Designing an antibody Fv against a Chloroflexota cupin domain

The surface this antibody covers on its target, a cupin domain-containing protein from a Chloroflexota bacterium, is a patch of strands and neighboring loops. Hydrophobic side chains, including a tryptophan and prolines, lie there among acidic residues and arginines. All structures and binding outcomes here come from computation, not experiment.

Target sequence: MEIRRFGPGQRRPDRGSGATGVESALLHAGTTAHITEITLSERAALGPLRSPNDALLIVIEGGGWLALADERQRVASGEAIALPAAVERLLATDGVPLRAILVEFSSPRVLE

Starting Fv: VH: EVTLKESGPALVKPTQTLTLTCTFSGFSLSTPYVTVGWIRQPPGKALEWLANIYWNDKKYYNPSLKNRLTISKDTSKNQVVLTMTNMDPVDTATYYCARSRSSRFDVWGQGTMVTVSS VL: DIQMTQSPSSLSASVGDRVTITCLASEDITVFLAWYQQKPGKAPKLLIYAANFLQSGVPSRFSGSGSGTDYTLTISSLQPEDFATYYCQQTFSYPLTFGGGTKVEIK

Backbone model:
């Protein structure tokens, strides 16, 4: 049995491009799914990025804006959002910090 | 390689209808979330967005021009068509089509100059 | 509708100068902003999107910053090929809107 801690004190800065105020913690890395806790400070952005894999974004605290291609939607705690493979994603905050779990499934697709 | 090219008349008389065709290659409007848009630029002036059309046929128009604009696509021909009614000399501009990704225009056509005069 | 105000409208600079262009949005657009370069007689070219993400093939001397309503394009060491007009565009909501442009001229 392997227990992973997450939450305050376990997160590390995400060094992705332009990702100031974004931290993440690995929860699970398996053959079928990769699961990460992600936090955004009150004025941060994660992405834009494309993935060959479908994913599920589960917002557990706070809220922000999710962009899928040209579509923008407000997201908040208690919501789960399907992120289709090969569609550009961007998650951004505008005054309230956000905490989420990202589940990425291991079914790669060809990106355009 | 992704390319787009505008075609249509270089000269239009006032009150006539302008029809512009964007022919593109290297991508398809059958691909989900792909968008093509039209932008114009009067000589020496700023860019002005006109319309976008999505792979799923959803359409958005500049509200200052919405009663004059119609956008359509023919996915099998890789074409997008813009129609603008009741042309006026102030509509003289270079007209561009461009591929949109997340509302930014990442590949542009060369543009076509349209002059509106008697 | 979201209005985009660029400043300055024009500037003169020498090769090697650091150049800064400002773009102000009339509403909070989070980070949904793009920058374009346009040379005379040519179509615009995307430089930066999502406020600070470099488009593929754009030199690293270009950078973007800002969030909310205030955005900046910086050219760290101006090159001869950088003399052009620069436009910002909000990508947050329809109708899509551009700034008025900033012409960068050789001094």
């Amino acid at each position: 049995m392997e227990i992973r801690r997450f939450g305050p004190g376990q997160r590390r800065p995400d060094r992705g491009s332009g990702a100031t105020g974004v931290e993440s913690a690995l929860l699970h890395a398996g053959t079928t799914a990769h699961i990460t806790e992600i936090t955004l400070s009150e004025r941060a952005a994660l992405g834009p990025l494309r993935s060959p894999n479908d994913a599920l974004l589960i917002v557990i605290e706070g809220g922000g804006w999710l962009a899928l291609a040209d579509e923008r939607q407000r997201v908040a705690s208690g919501e789960a959002i399907a992120l289709p493979a090969a569609v550009e994603r961007l998650l951004a905050t505008d005054g309230v910090p956000l905490r989420a779990i990202l589940v990425e499934f291991s079914s790669p697709r060809v990106l355009e | 390689e992704v390319t787009l090219k505008e075609s249509g008349p270089a000269l239009v008389k006032p009150t006539q209808t302008l029809t512009l065709t964007c022919t593109f290659s290297g991508f398809s409007l059958s691909t989900p979330y792909v968008t093509v848009g039209w932008i114009r630029q009067p000589p020496g002036k700023a860019l002005e967005w006109l319309a976008n059309i999505y792979w799923n046929d959803k359409k958005y128009y500049n509200p200052s021009l919405k009663n004059r604009l119609t956008i359509s696509k023919d996915t099998s021909k890789n074409q997008v068509v813009l129609t603008m009614t009741n042309m006026d000399p102030v509509d003289t501009a270079t007209y561009y089509c461009a591929r949109s990704r997340s509302s930014r225009f990442d590949v542009w056509g060369q543009g076509t100059m349209v002059t509106v005069s008697s | 509708d979201i209005q985009m105000t660029q400043s300055p409208s024009s500037l003169s600079a020498s090769v090697g100068d650091r150049v800064t262009i400002t773009c102000l949005a009339s509403e909070d657009i989070t980070v949904f902003l793009a920058w374009y370069q346009q040379k005379p007689g040519k179509a615009p070219k995307l430089l930066i999107y999502a406020a600070n993400f470099l488009q593929s093939g754009v030199p690293s001397r270009f950078s973007g910053s800002g969030s909310g309503t205030d955005y900046t394009l910086t050219i760290s060491s101006l090159q001869p090929e950088d003399f052009a007009t620069y436009y910002c565009q909000q990508t947050f909501s329809y109708p899509l809107t551009f700034g008025g442009g900033t012409k960068v001229e050789i001094k």

Antibody residues carry H: for the heavy chain or L: for the light chain, and residues without a prefix belong to the target. Numbering is sequential along each chain. Each candidate makes one edit to the best design so far and is compared with it.

1. Does H:S102H, in CDR-H3, compromise binding? Yes, predicted binding is compromised. H:Ser102 hydrogen-bonds to Glu88 and the backbone of Ala69, while its own backbone bonds to Asp70 and Arg72. With histidine, the antibody cannot be placed reliably on the target, suggesting that the ring is too bulky here. Serine stays.

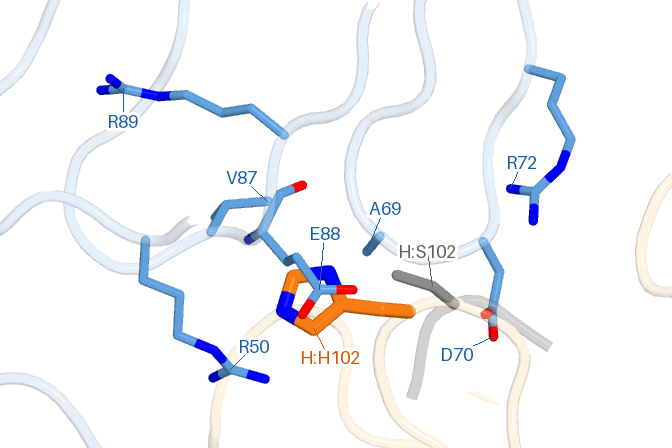
H:S102H overlaid on the earlier pose, with the old side chain gray, the new one orange, and target residues including Ala69, Asp70, Arg72 and Glu88 blue. These views use one predicted model apiece and draw its polar contacts as dashes; the text goes by what most predictions agree on, which may be fewer bonds.

2. Does L:F92L, in CDR-L3, make this binder stickier to the target? Yes, it is predicted to be far stickier. L:Phe92 rests against Trp65 and makes a backbone hydrogen bond to Arg72. Leucine keeps the Trp65 contact but loses the bond. A smaller aliphatic group may fit the indole better, though the contacts alone do not explain so large a gain. The edit is carried forward.

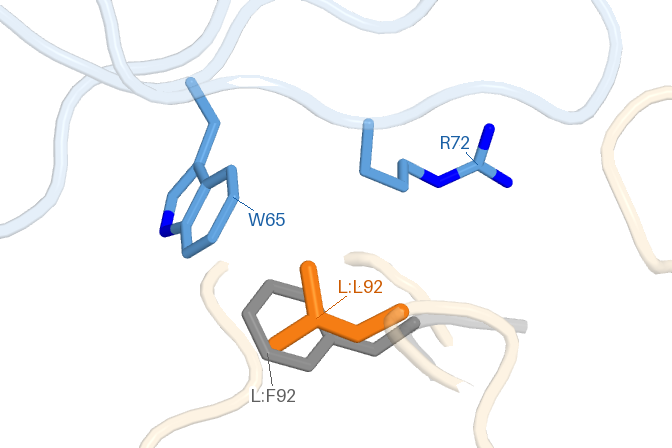
L:F92L beside Trp65 and Arg72.

3. If we introduce the framework edit L:Y49I, should we expect the binder to improve? No, expect a decline. Both side chains touch Pro48, but a flat ring probably covers proline better than branched isoleucine does. Elsewhere, L:Phe53 loses contact with Gly47, H:Ser102 gains contact with Ala69, and Asp70 trades a hydrogen bond from H:Ser100 for one from H:Tyr54. Tyrosine stays.

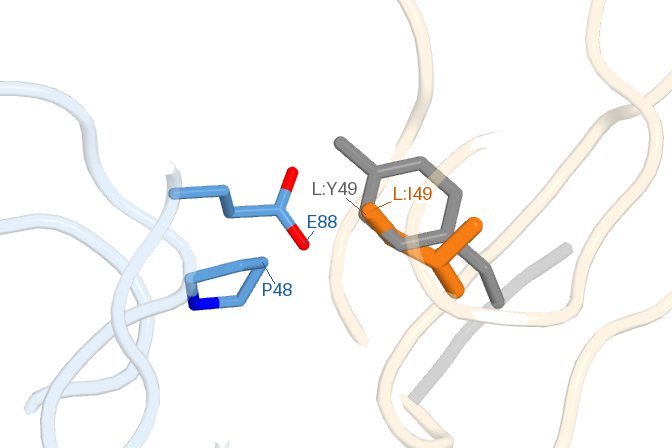
L:Y49I with Pro48 and Glu88.

4. Can you tell if H:S103G, in CDR-H3, compromises binding? It does, and the computed loss is large. Glycine preserves the backbone hydrogen bond from H:Ser103 to Asp70, and contacts even appear elsewhere, including a backbone bond from L:Leu92 to Arg72. The contacts therefore do not explain the loss, although glycine may leave the loop too flexible. The edit is dropped.

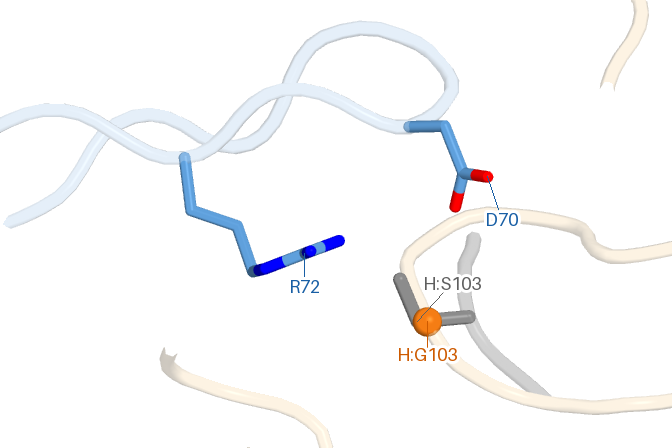
H:S103G with Asp70 and Arg72.

5. Does L:D28H, in CDR-L1, make the antibody stickier? No, it is modelled as much less sticky. L:Asp28 forms a salt bridge with Arg43 while lying near the like-charged Asp94. Histidine touches Asp94 and hydrogen-bonds to it, but gives up the bridge. Pairing with Arg43 appears to be worth more than relieving the repulsion, and aspartate stays.

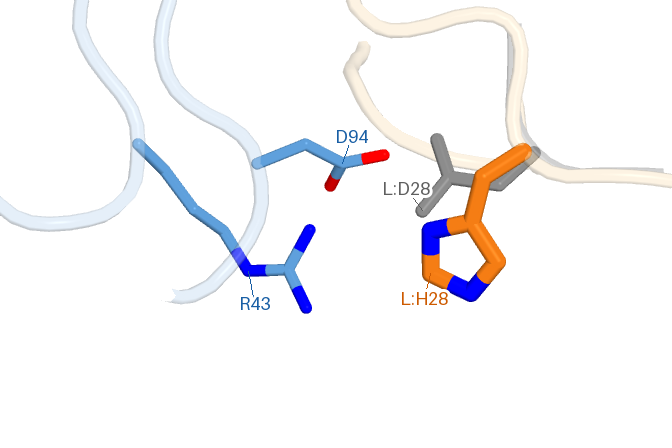
L:D28H with Arg43 and Asp94.

6. Should we expect an improvement from L:T30N, in CDR-L1? No, expect a steep decline. L:Thr30 nestles against Trp65, Ala92 and Asp94, whereas the asparagine variant has no dependable modelled complex. Exchanging a compact, methyl-bearing side chain for a polar amide plausibly spoils the fit against tryptophan and alanine. Threonine stays.

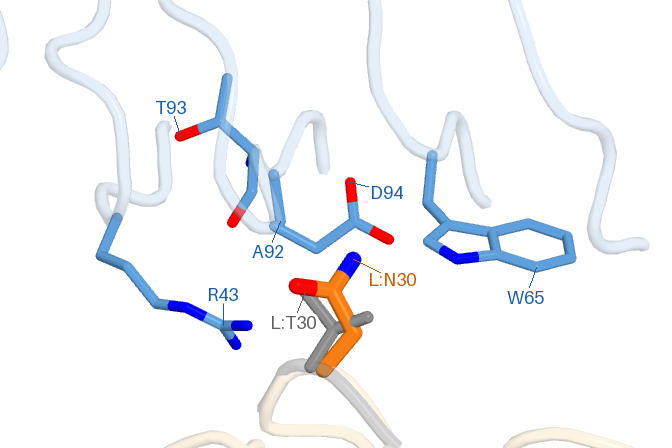
L:T30N overlaid on the earlier pose, near Trp65, Ala92 and Asp94.

7. Does L:T30M compromise binding? Yes, predicted binding suffers badly. Methionine offers a long hydrophobic chain where L:Thr30 meets Trp65, Ala92 and Asp94, yet no trustworthy binding arrangement emerges. Taken with asparagine, this suggests that the site needs threonine's short, branched shape, and that hydrophobicity alone is insufficient. Threonine again stays.

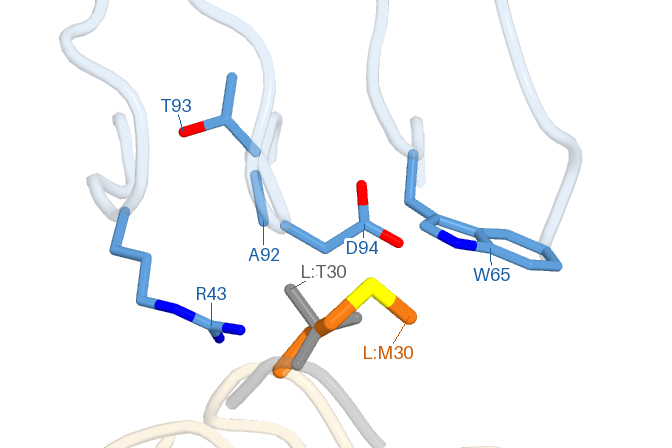
L:T30M with Trp65, Ala92 and Asp94.

8. Is the binder stickier with L:T91L, in CDR-L3? Yes, it is predicted to be stickier. Leucine keeps the backbone hydrogen bond that L:Thr91 makes to Arg72, and neighboring L:Leu92 gains a backbone bond to the same arginine. The larger, nonpolar side chain makes no new target contact itself, so it may help by settling the loop around Arg72. The edit is carried forward with L:F92L.

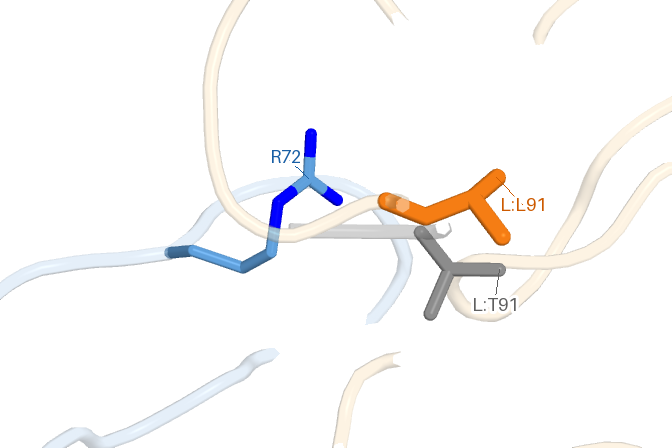
L:T91L beside Arg72.

9. If we introduce H:S102G, in CDR-H3, should the binder improve? Yes, improvement is expected. In the best design so far, H:Ser102 touches and hydrogen-bonds to Glu88, whereas glycine only grazes Ala69, Asp70 and Glu88. However, H:Tyr33 now reaches Leu68 and Pro84, and H:Trp55 meets Glu71. Removing the side chain seems to let the heavy chain sit closer, consistent with histidine faring poorly here. This edit is also kept.

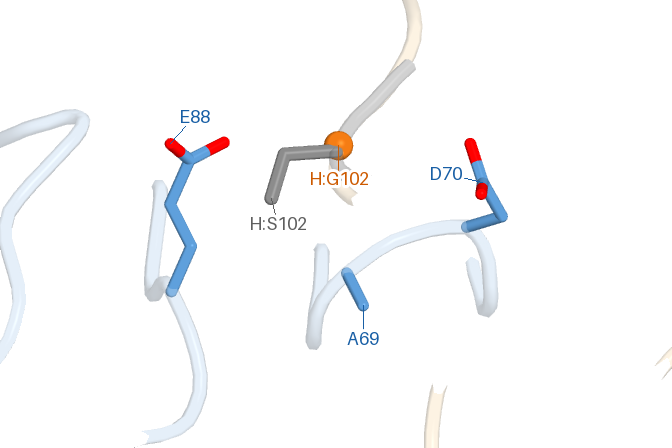
H:S102G with Ala69, Asp70 and Glu88.

10. Can you tell if H:S103D compromises binding? It does, severely, according to the prediction. H:Ser103 hydrogen-bonds to Arg72 and, through its backbone, to Asp70. Aspartate could in principle pair with the arginine, but the variant's placement is uncertain. A negative charge close to Asp70 and Glu88 may be the trouble, and the glycine result suggests that serine itself also contributes. It stays.

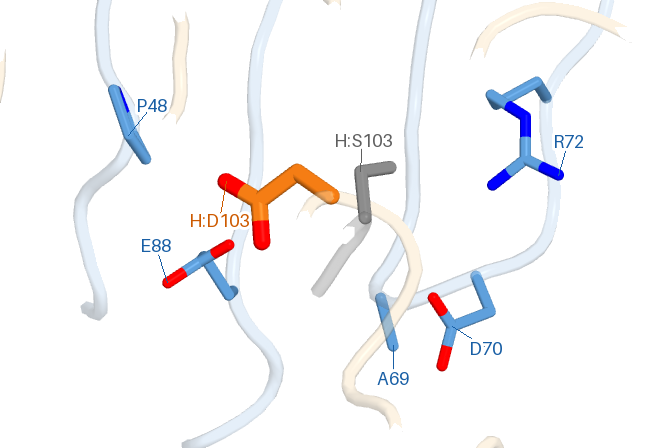
H:S103D overlaid on the earlier pose, near Asp70, Arg72 and Glu88.

11. Does H:Y33D, in CDR-H1, make the binder stickier? No, it is computed to be less sticky. H:Tyr33 lies across the hydrophobic group of Leu68, Ala69, Pro84 and Val87. Aspartate exchanges these contacts for a salt bridge with Arg50, and H:Trp55 parts from Glu71. The charge pair apparently cannot repay the lost packing, and tyrosine stays.

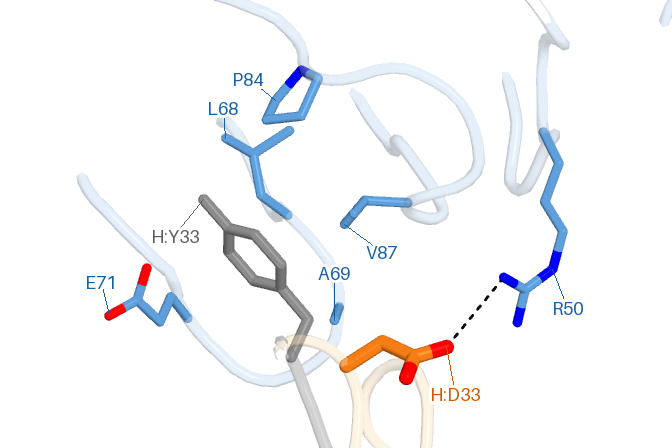
H:Y33D with Arg50, Leu68, Ala69, Pro84 and Val87.

12. Should we expect H:R101D, in CDR-H3, to improve the binder? No, expect a large decline. H:Arg101 sits close to the like-charged Arg50, so reversing its charge could offer an attraction, yet the variant yields no reliable complex. One possible reason is that Asp70 and Glu88, also near this loop, repel an added acid. The edit is dropped.

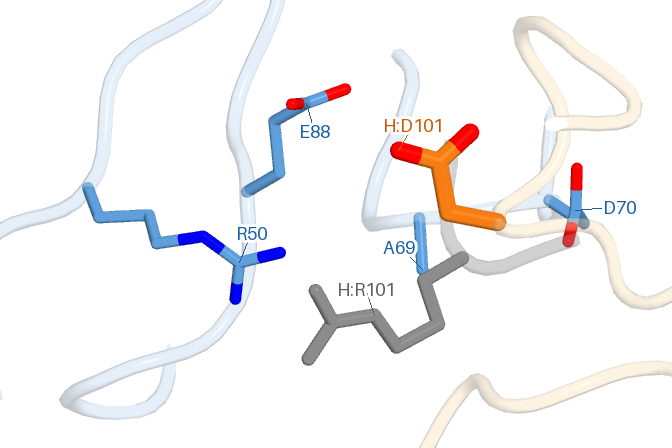
H:R101D overlaid on the earlier pose, near Arg50, Asp70 and Glu88.

13. Does L:F53Y, in CDR-L2, compromise binding? No, predicted binding is intact and about the same. Both rings lie against Gly47 and Pro48, and tyrosine adds a hydrogen bond to the Gly47 backbone. That bond may only offset the cost of taking the hydroxyl out of water. Phenylalanine stays.

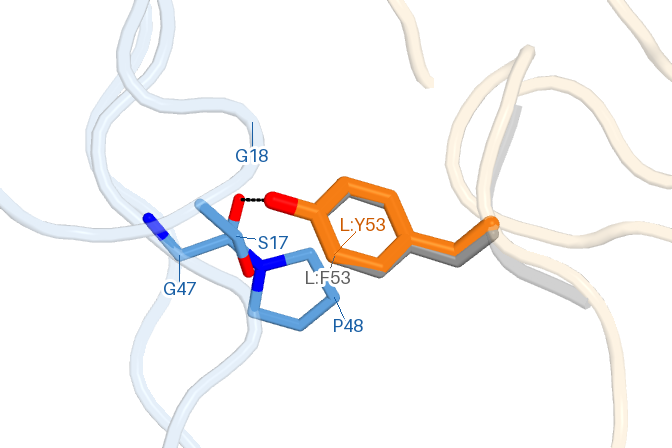
L:F53Y with Gly47 and Pro48.

14. Does H:R101G make the antibody stickier? No, it is modelled as about equally sticky. Glycine removes the positive charge near Arg50 and just brushes Glu88, while H:Tyr33 picks up contact with Glu71. Arginine thus seems to contribute little on balance, which points to the added acid as the problem in H:R101D. Arginine is retained.

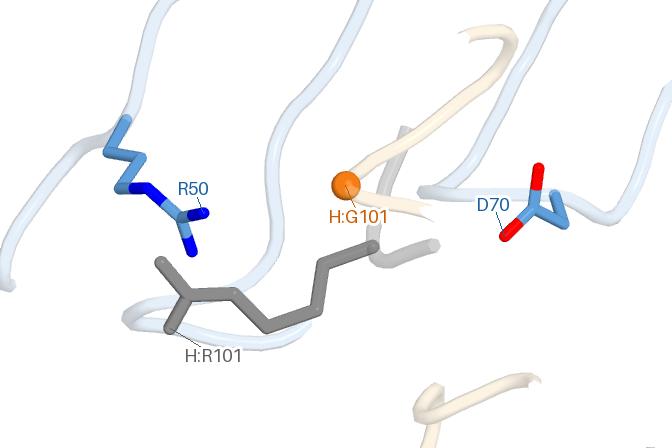
H:R101G with Arg50 and Asp70.

15. If we introduce L:A50S, in CDR-L2, should we expect improvement? No, expect no meaningful change. Serine sits against Pro48 as L:Ala50 does, and its hydroxyl finds no new partner on the target. Either small side chain appears adequate, and alanine stays.

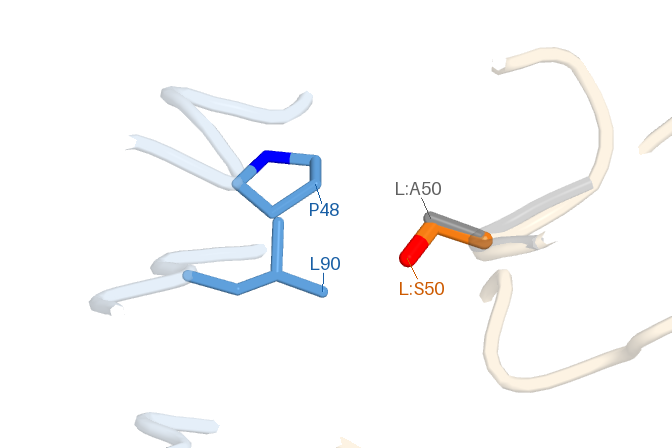
L:A50S with Pro48 and Leu90.

16. Can you tell if H:Y33N compromises binding? It does, with a large predicted loss. Asparagine keeps the contact with Ala69 but loses Leu68, Pro84 and Val87, and H:Trp55 again leaves Glu71. Like aspartate, it seems too small and polar for this patch. It also lacks the salt bridge to Arg50, which may explain its greater decline. Tyrosine stays.

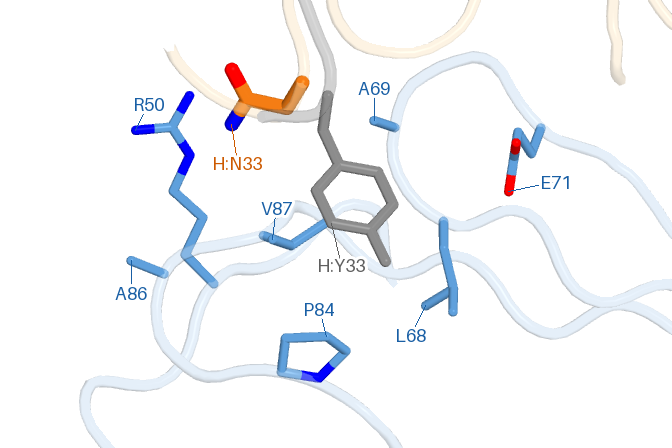
H:Y33N with Leu68, Ala69, Pro84 and Val87.

17. Does H:T35R, in CDR-H1, make this binder stickier? No, it is predicted to be far less sticky. H:Thr35 hydrogen-bonds to Asp70. Arginine offers a complementary charge, but the variant finds no convincing position on the target. Asp70 is already surrounded by H:Tyr54, H:Ser100 and H:Ser103, so there is probably no room for such a long side chain. Threonine stays.

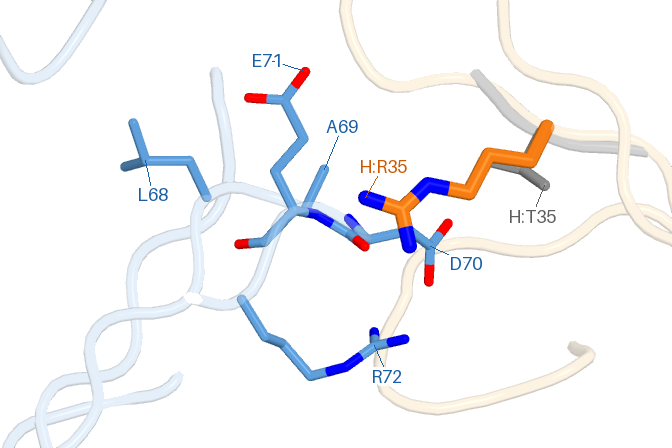
H:T35R overlaid on the earlier pose, near Ala69, Asp70 and Glu71.

The best design overall is candidate 9, which combines L:F92L, L:T91L and H:S102G. It is predicted to bind far better than the starting Fv, and its interface is modelled with confidence.

Final Fv: VH: EVTLKESGPALVKPTQTLTLTCTFSGFSLSTPYVTVGWIRQPPGKALEWLANIYWNDKKYYNPSLKNRLTISKDTSKNQVVLTMTNMDPVDTATYYCARSRGSRFDVWGQGTMVTVSS VL: DIQMTQSPSSLSASVGDRVTITCLASEDITVFLAWYQQKPGKAPKLLIYAANFLQSGVPSRFSGSGSGTDYTLTISSLQPEDFATYYCQQLLSYPLTFGGGTKVEIK

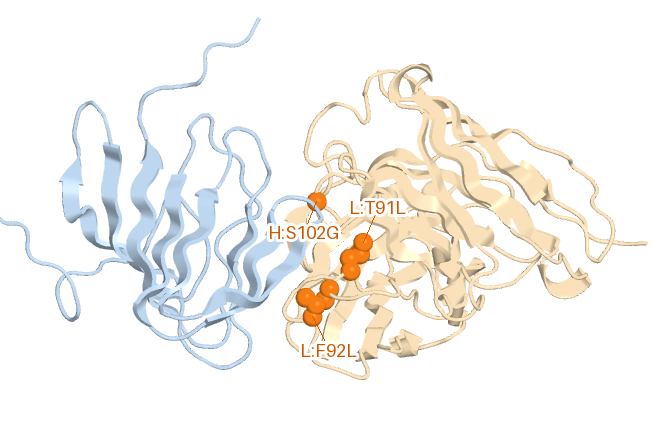
The whole final complex, with the target pale blue, the binder pale orange, and side chains that differ from the start as orange spheres.

For this target, the predictions favor a close-fitting polar center around Asp70 and Arg72. That means small hydroxyl-bearing residues at H:Thr35 and H:Ser103, with glycine the best residue tried at H:102. Leucines are favored at L:91 and L:92, where the backbone holds Arg72 and L:Leu92 meets Trp65.

Around this center, they favor aromatic rings on the nonpolar patches: H:Tyr33 over Leu68, Ala69, Pro84 and Val87, and L:Tyr49 against Pro48. Compact L:Thr30 suits the surface by Trp65 and Ala92, and acidic L:Asp28 suits Arg43. There is some latitude elsewhere, with alanine or serine at L:50, phenylalanine or tyrosine at L:53, and arginine or glycine at H:101.

The predictions argue against longer side chains at H:35, H:102 and L:30, small polar replacements for H:Tyr33, glycine at H:103, and aspartate at H:101 or H:103. An opposite charge nearby on the target is not reason enough to give up a good fit.